Mutating a nanobody against an actinomycete alpha/beta hydrolase

The target was an alpha/beta hydrolase from Actinomycetes, possibly one domain of a larger protein, and the binder was a 116-residue nanobody. All structures and binding outcomes here were computed rather than measured.

Target sequence: MVGGTDPADTVLVGHSIGGVNVLRLLETHDPDRDGRFAGAVLVATPARDVGYEALEEFFAAPLDWPRIRRAATSIRVLTAVDDPVLAPDPIEHVRTFATELGATATVTAGGAHFGATPDDHIELPEVVHLIRDCLTGPR

Starting nanobody: QVQLVESGGGLVQPRGSLRLSCAASGFTSKIMVMSWYRQAPGKEREMVSTINTKTGYTNYSDSVKGRFTISRDNAKNTVYLHMNSLKPEDTAVYYCNAYNFDDNPWGQGTQVTVSS

Structure prediction before any mutation:
Amino acid sequence: MVGGTDPADTVLVGHSIGGVNVLRLLETHDPDRDGRFAGAVLVATPARDVGYEALEEFFAAPLDWPRIRRAATSIRVLTAVDDPVLAPDPIEHVRTFATELGATATVTAGGAHFGATPDDHIELPEVVHLIRDCLTGPR
Amino acid sequence: QVQLVESGGGLVQPRGSLRLSCAASGFTSKIMVMSWYRQAPGKEREMVSTINTKTGYTNYSDSVKGRFTISRDNAKNTVYLHMNSLKPEDTAVYYCNAYNFDDNPWGQGTQVTVSS
């Protein structure tokens, strides 16, 4: 969790399965009671079960996209076209986040799974920039 | 944990062929991607090929497309690199790599030498 203890000052950040955990956290958050999170940053995150055993429990129930969307002011996605974990179509997941959550996305040609393989080329600065964007962006 | 053991390297003539094997053991059901990398003397380690263990989707570097084929035996948790039309520039230590959400282990490497 990034930011202060107030959701309005907090940006949630998740990589891969951690991004799915962020989605589930947002799904359970009550913005009417506690306010919206300033943002969420989903890095190399699947939007559906892609057949990995480790993901089965995280996708056993459908994600409630409307509840997730209400819980955060800004949702940002970072996904590489060459992500071998999200193959064959990493962009399918970006499309889902854009349409269901109103997310904006940075799509790169390279970077693979972003720090999960030796070929990952994206440094923490890109993620830091997305976090800062959430904290200074629209309400 | 996952352990990886490569085998099948050796000395081969130009235009020859070799098959490398990478056997995975331990908690292998969590492996999502298996890959071959190589490192030639004085160069950085570079990707050669990847295979997604669930979809079967494969990818290759431009330098090996059409000459190398990655395949997987799901029952044995073993990945192969079939190398054909070998060139002296393919000389390198070849490393197997596996990715899961918790770990990204490497094998010890196997030397491939293509004599000119």

Residues are numbered sequentially along each chain, not by an antibody scheme. The starting nanobody sat mostly against target loops. In CDR1, S29 hydrogen-bonded to target E53, M32 lay against target Y52 and V85, and V33 against target P84 and V85. In CDR2, N52 hydrogen-bonded to target Y52 and the P84 backbone, K54 met target G51 and Y52, and Y57 covered target A87 and P88.

In CDR3, Y99 rested on target V85, H113 and A116, F101 reached target S16, I17, A54 and L55, and N104 bonded to the target A116 backbone. Binder N97 and framework W106 touched target P118, while framework Y37 met target D119.

Mutant 1. The T55N+F101Y change was predicted to help binding greatly. In CDR2, T55 had only grazed target A87 and P88, whereas N55 hydrogen-bonded to the A87 backbone, a natural partner for an amide. In CDR3, Y101 kept the phenylalanine's contacts with target S16 and I17 but left A54 and L55. Binder N52 also traded its bond to target Y52 for one to the V85 backbone. The new bonds may explain the gain, though neither mutation was tested alone. Both were carried forward.

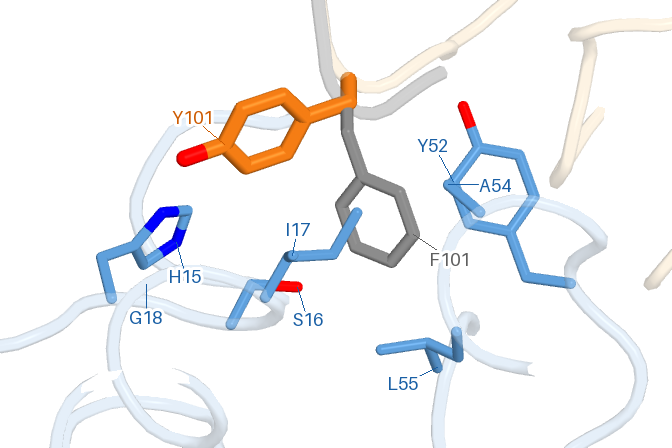
F101Y near target S16, I17, A54 and L55, with the old side chain gray, the new one orange and target residues blue. Dashes in these pictures mark polar contacts in a single prediction; the text follows the consensus of the predictions, so the two can differ.

Mutant 2. Y57V+Y101R was predicted to destabilize the complex severely. No reliable pose emerged, so the new contacts were unknown. Binder Y57 had covered target A87 and P88, and Y101 had lain against target S16 and I17. A short valine and a charged arginine plausibly made poor substitutes for rings on these largely nonpolar surfaces. The pair was dropped.

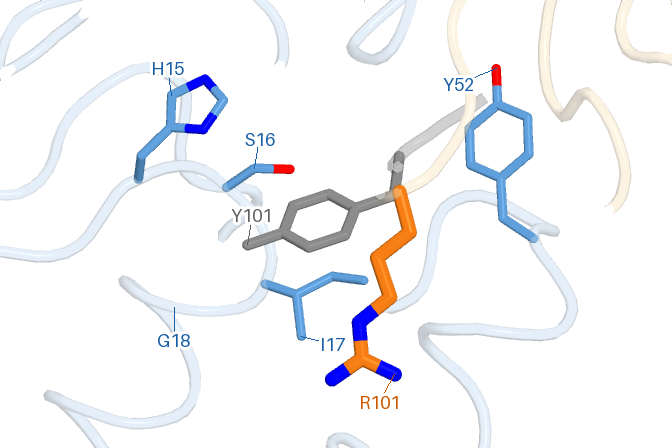
Y101R beside target H15, S16, I17 and Y52.

Mutant 3. With K30N+K54Q, modelled binding was tighter than for the best design so far. In CDR1, K30 had hardly reached target Y52, but N30 lay against target E53 and hydrogen-bonded to the backbone of G51 and E53. In CDR2, Q54 touched target G51 as the lysine had, while binder M32 lost contact with target V85. The short amide's fit to exposed backbone seemed the likeliest benefit, although the mutations were not separated. Both were kept.

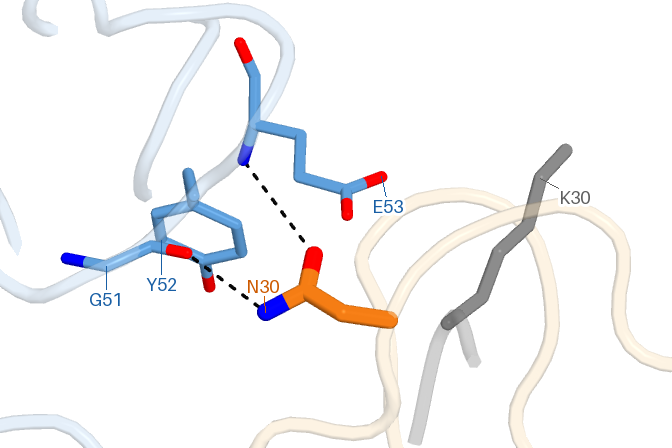
K30N next to target G51, Y52 and E53.

Mutant 4. S29G left the nanobody's predicted affinity about the same. By this stage, S29 in CDR1 only brushed target E53, and glycine made no lasting contact. The serine apparently contributed little, and the best design so far was retained.

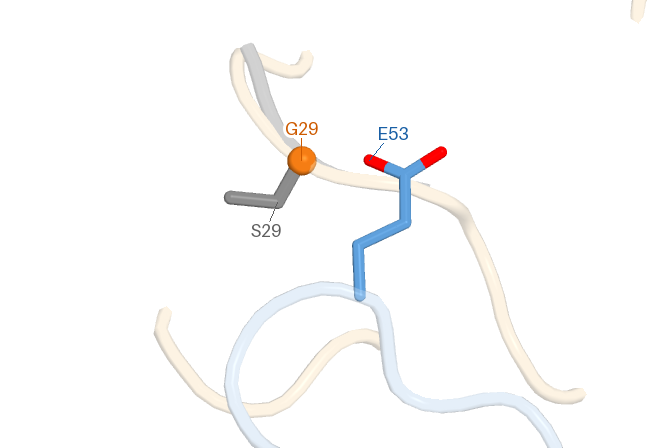
S29G near target E53.

Mutant 5. With Y99S+Y101F, the binder was expected to grip the target far less well. Y99 in CDR3 had packed against target Y52, V85 and H113, and the small serine made no stable contact. F101 kept the tyrosine's contact with target I17 but lost Y52. Removing the ring at 99 probably left a gap, though the mutation at 101 may have shared the cost. Neither was kept.

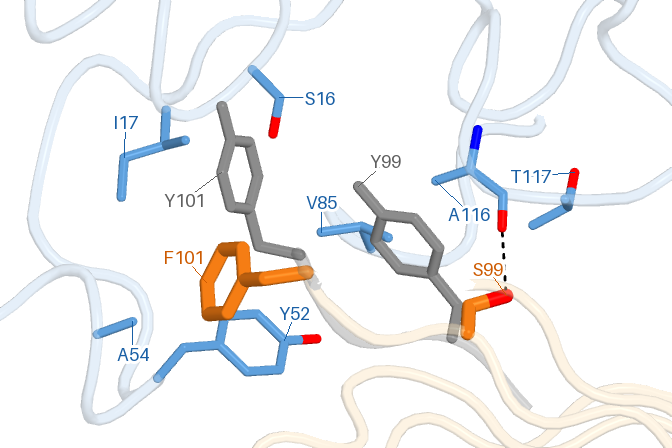
Y99S+Y101F among target S16, I17, Y52, V85 and A116.

Mutant 6. V33I alone was predicted to hurt binding badly. V33 in CDR1 had rested on target P84 and V85, and with isoleucine the model found no dependable pose. The mutation added just one methylene group, suggesting a snug site with little spare room. Valine stayed.

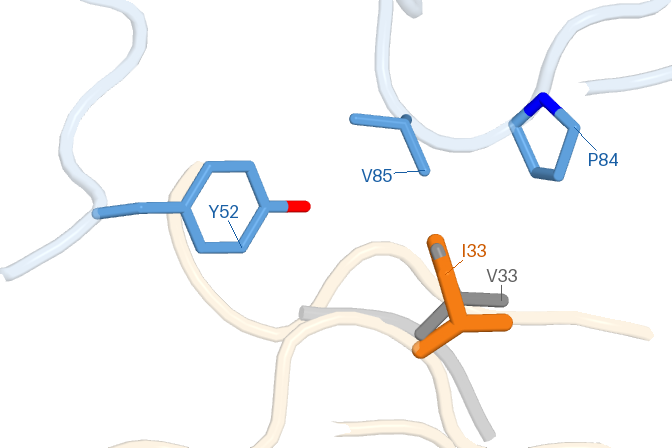
V33I beside target Y52, P84 and V85.

Mutant 7. V33I+Y57F strongly destabilized the modelled complex. Again there was no trustworthy pose, so it was unclear whether F57 could cover target A87 and P88 as the tyrosine had. Because V33I had been so damaging alone, this discarded mutant revealed little about the hydroxyl of binder Y57.

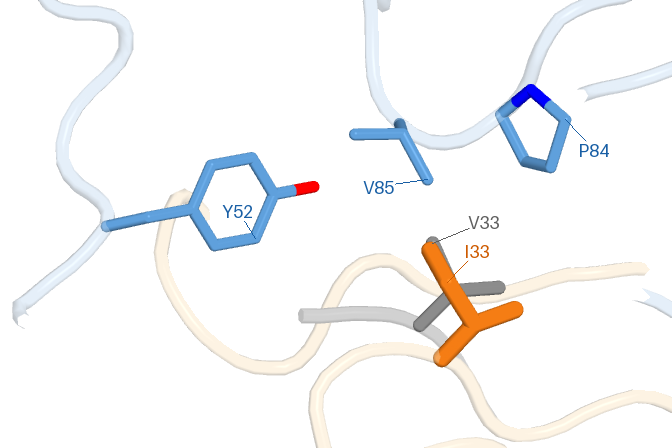
V33I, from the V33I+Y57F mutant, near target Y52, P84 and V85.

Mutant 8. N55R+N104R gave a binder predicted to be much looser than the best design so far. N55 in CDR2 had bonded to the target A87 backbone, while N104 in CDR3 had bonded to the target G115 backbone and touched A116. The nanobody now adopted a different pose. R55 formed salt bridges with target D49 and E56, along with packing and a backbone bond to G51, and R104 paired with target D82. These charge pairs apparently could not make up for the original fit, and both asparagines stayed.

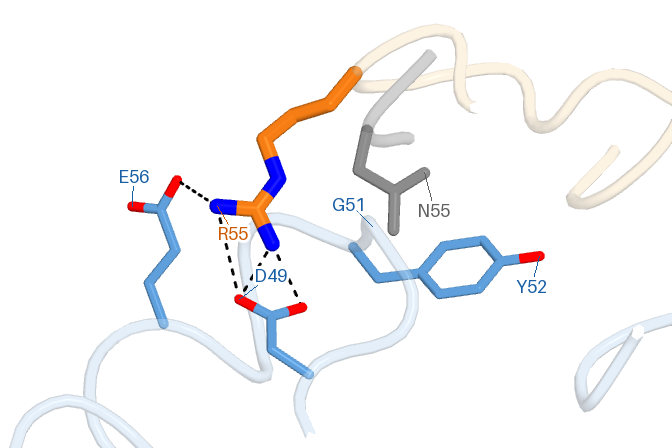
N55R near target D49, G51, Y52 and E56, with the old binder laid onto the new pose.

Mutant 9. N30E+T50L sharply decreased the computed affinity. Binder E30 touched target Y52 and E53 and kept the bond to the E53 backbone, but lost the one to G51 and brought a negative charge close to E53. In CDR2, L50 met target P84 just as threonine had. Nearby, binder M32 slid from target V50 and G51 toward V85, and binder N52 exchanged the target V85 backbone for Y52. Charge repulsion was a plausible cause, though the bulkier leucine could have contributed. Both were dropped.

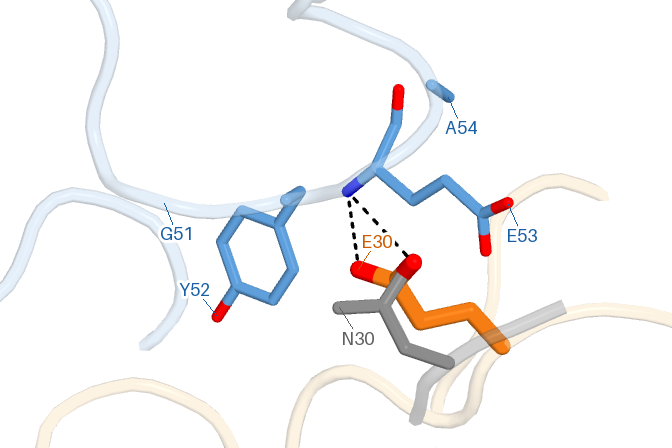
N30E beside target G51, Y52, E53 and A54.

Mutant 10. With Y57L+N97Y, the predicted grip was far weaker. Leucine did not maintain the contacts of binder Y57 with target A87 and P88. In CDR3, N97 had scarcely touched target A116, whereas Y97 pressed against target P84 and A112. The pose shifted, bringing binder Y37 to target D82 and V33 to target Y52, but costing binder N30 its hold on target G51 and E53. Either the lost ring or the added one could have moved the nanobody. Neither mutation was retained.

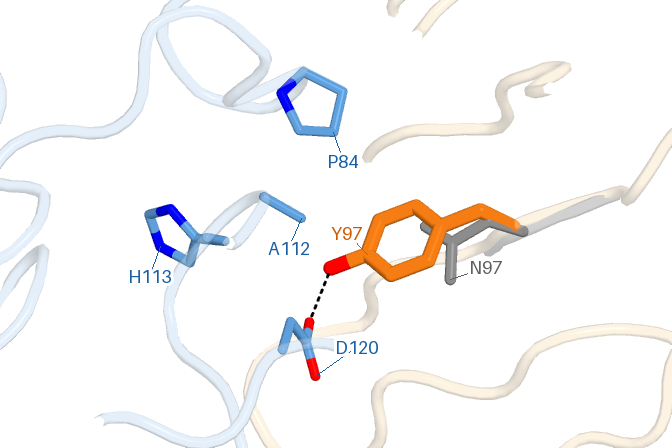
N97Y near target P84, A112, H113 and D120, with the old binder laid onto the new pose.

Mutant 11. N59M was predicted to help binding. N59 in CDR2 had made no consistent contact, whereas methionine packed against target D82 and P84, and binder M32 regained target V85. The longer, flexible, nonpolar side chain probably extended the packing around the proline. As the only mutation, it accounted for the improvement and joined the best design so far.

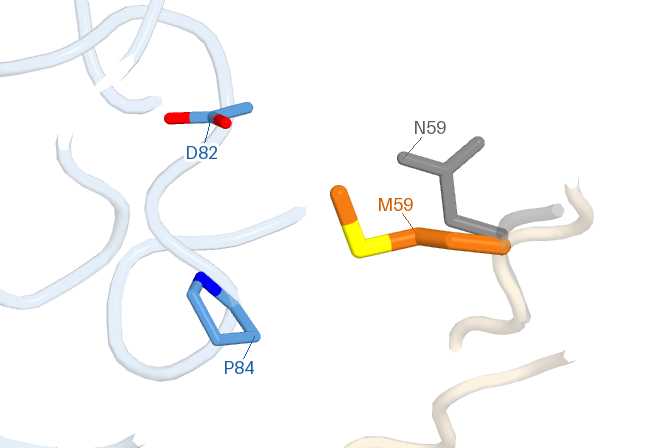
N59M next to target D82 and P84.

Mutant 12. M59N+Y101F was computed to destabilize the complex greatly. Binder N59 gave up target P84 and only skimmed D82, and M32 again lost target V85. F101 kept the tyrosine's contacts with target S16, I17 and Y52 and added V50 and V85, while binder S29, N30 and N100 gained contact with target Y52. Undoing the methionine probably explained part of the decline, but the contacts did not explain its size. The pair was set aside.

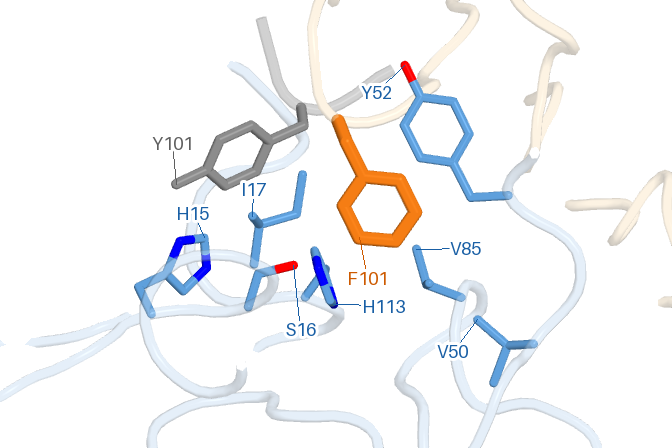
Y101F among target S16, I17, V50, Y52 and V85.

Mutant 13. M59N+Y101G was expected to bind far more loosely than the best design so far. Binder N59 again barely reached target D82, and glycine at 101 had no side chain to lay against target S16, I17 and Y52. Binder N30 lost its backbone bonds and M32 left target V50, although binder N52 and Q54 picked up target Y52. Stripping packing from both CDR2 and CDR3 likely loosened the wider interface. Neither mutation was kept.

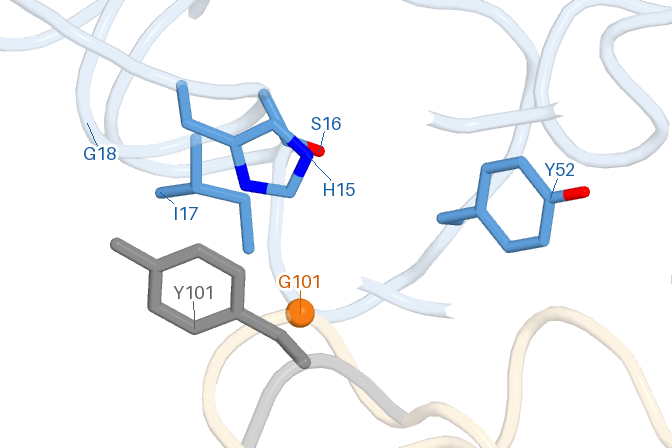
Y101G beside target H15, S16, I17 and Y52.

Mutant 14. M32T alone greatly lowered the nanobody's predicted affinity. M32 in CDR1 had spanned target V50, G51, Y52 and V85, but the shorter threonine reached only Y52 and V85. Binder N30 also let go of target G51 and E53, and new contacts with target Y52 and A54 did not compensate. Methionine's length seemed to seat CDR1 against this loop, so it stayed.

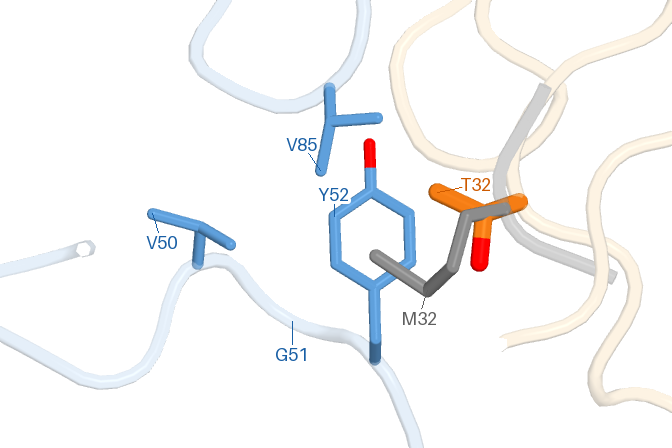
M32T among target V50, G51, Y52 and V85.

Mutant 15. With N52T+Y101H, the binder was predicted to hold the target far less well. The model did not settle on a credible pose. Binder N52 had bonded to the backbone of target P84 and V85, which threonine may have been too short to reach. Histidine also offered target S16, I17 and Y52 a smaller, more polar ring than tyrosine. Their effects could not be separated, and both were dropped.

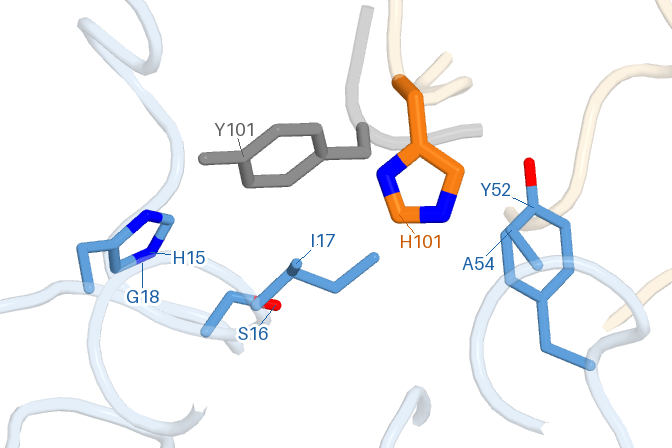
Y101H near target H15, S16, I17 and Y52.

Mutant 16. The Y99A+N100S change hurt modelled binding severely. Binder Y99 had packed against target V85, H113 and A116, while its CDR3 neighbor N100 had only brushed target Y52. Neither replacement held a contact, and binder N30 lost its backbone bonds as M32 left target V50. As in mutant 5, losing the ring at 99 was the likelier cause. The pair was discarded.

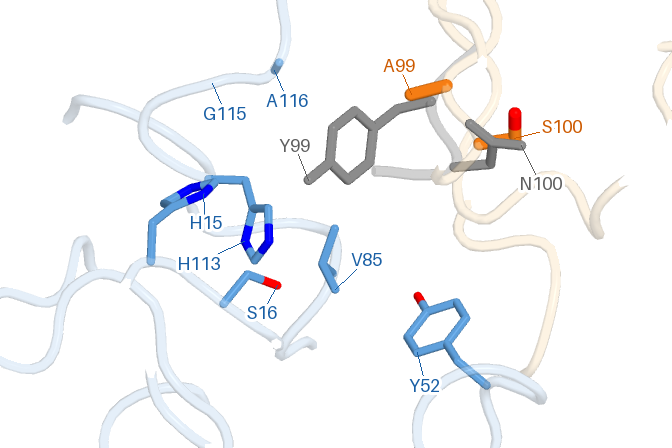
Y99A+N100S near target Y52, V85, H113 and A116.

Mutant 17. N30K+Y101F was predicted to leave the complex much less stable. Binder K30 still touched target E53 but formed neither a salt bridge nor the asparagine's backbone bonds. F101 kept target I17 and Y52 and exchanged S16 for V85. Binder M32 and Q54 lost target G51, and binder N52 lost its bond to the target V85 backbone. The result fitted a preference for asparagine at 30, though F101 may also have mattered. Neither was kept.

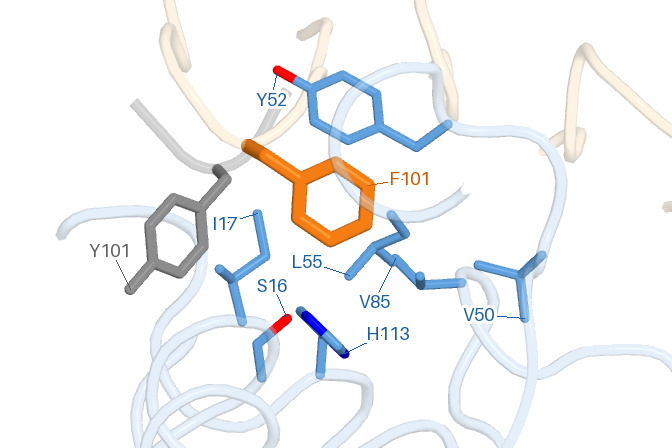
Y101F among target S16, I17, Y52 and V85.

The best design overall was mutant 11, carrying K30N+K54Q+T55N+N59M+F101Y. It was predicted to bind far better than the starting nanobody, and its interface was modelled with confidence.

Final nanobody: QVQLVESGGGLVQPRGSLRLSCAASGFTSNIMVMSWYRQAPGKEREMVSTINTQNGYTMYSDSVKGRFTISRDNAKNTVYLHMNSLKPEDTAVYYCNAYNYDDNPWGQGTQVTVSS

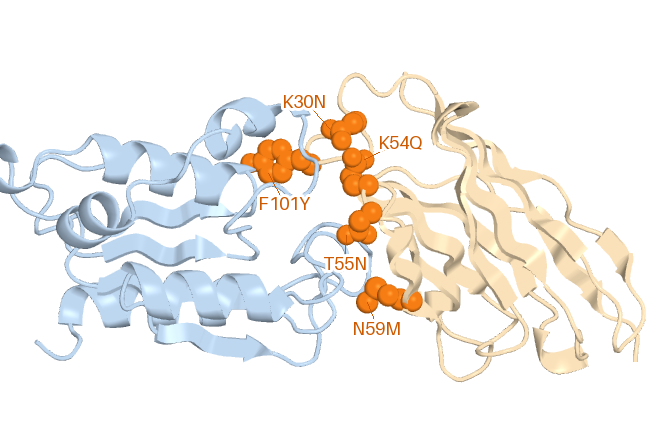
The final complex, with the target pale blue, the binder pale orange and side chains that differ from the start shown as orange spheres.

For this target, the predictions favor short amides facing exposed backbone: binder N30 at target G51 and E53, N52 at target P84 and V85, N55 at target A87, and N104 near target G115 and A116. They also favor closely fitted nonpolar packing, with long methionines at binder 32, across target V50 to Y52 and V85, and at 59, against target D82 and P84. A compact valine suits binder 33, on target P84 and V85. These nonpolar preferences have the firmest support, each resting on a single mutation.

Tyrosines are favored at binder 57, over target A87 and P88, at 99, against target V85, H113 and A116, and at 101, against target S16, I17 and Y52. Like the amides, they were only changed in paired mutations, so their individual contributions remain inferred. Binder 29 tolerates glycine. The predictions argue against enlarging V33, shortening M32, removing those rings, or placing a negative charge beside target E53. They also caution against trading backbone hydrogen bonds for arginine or lysine, even with acidic target residues nearby.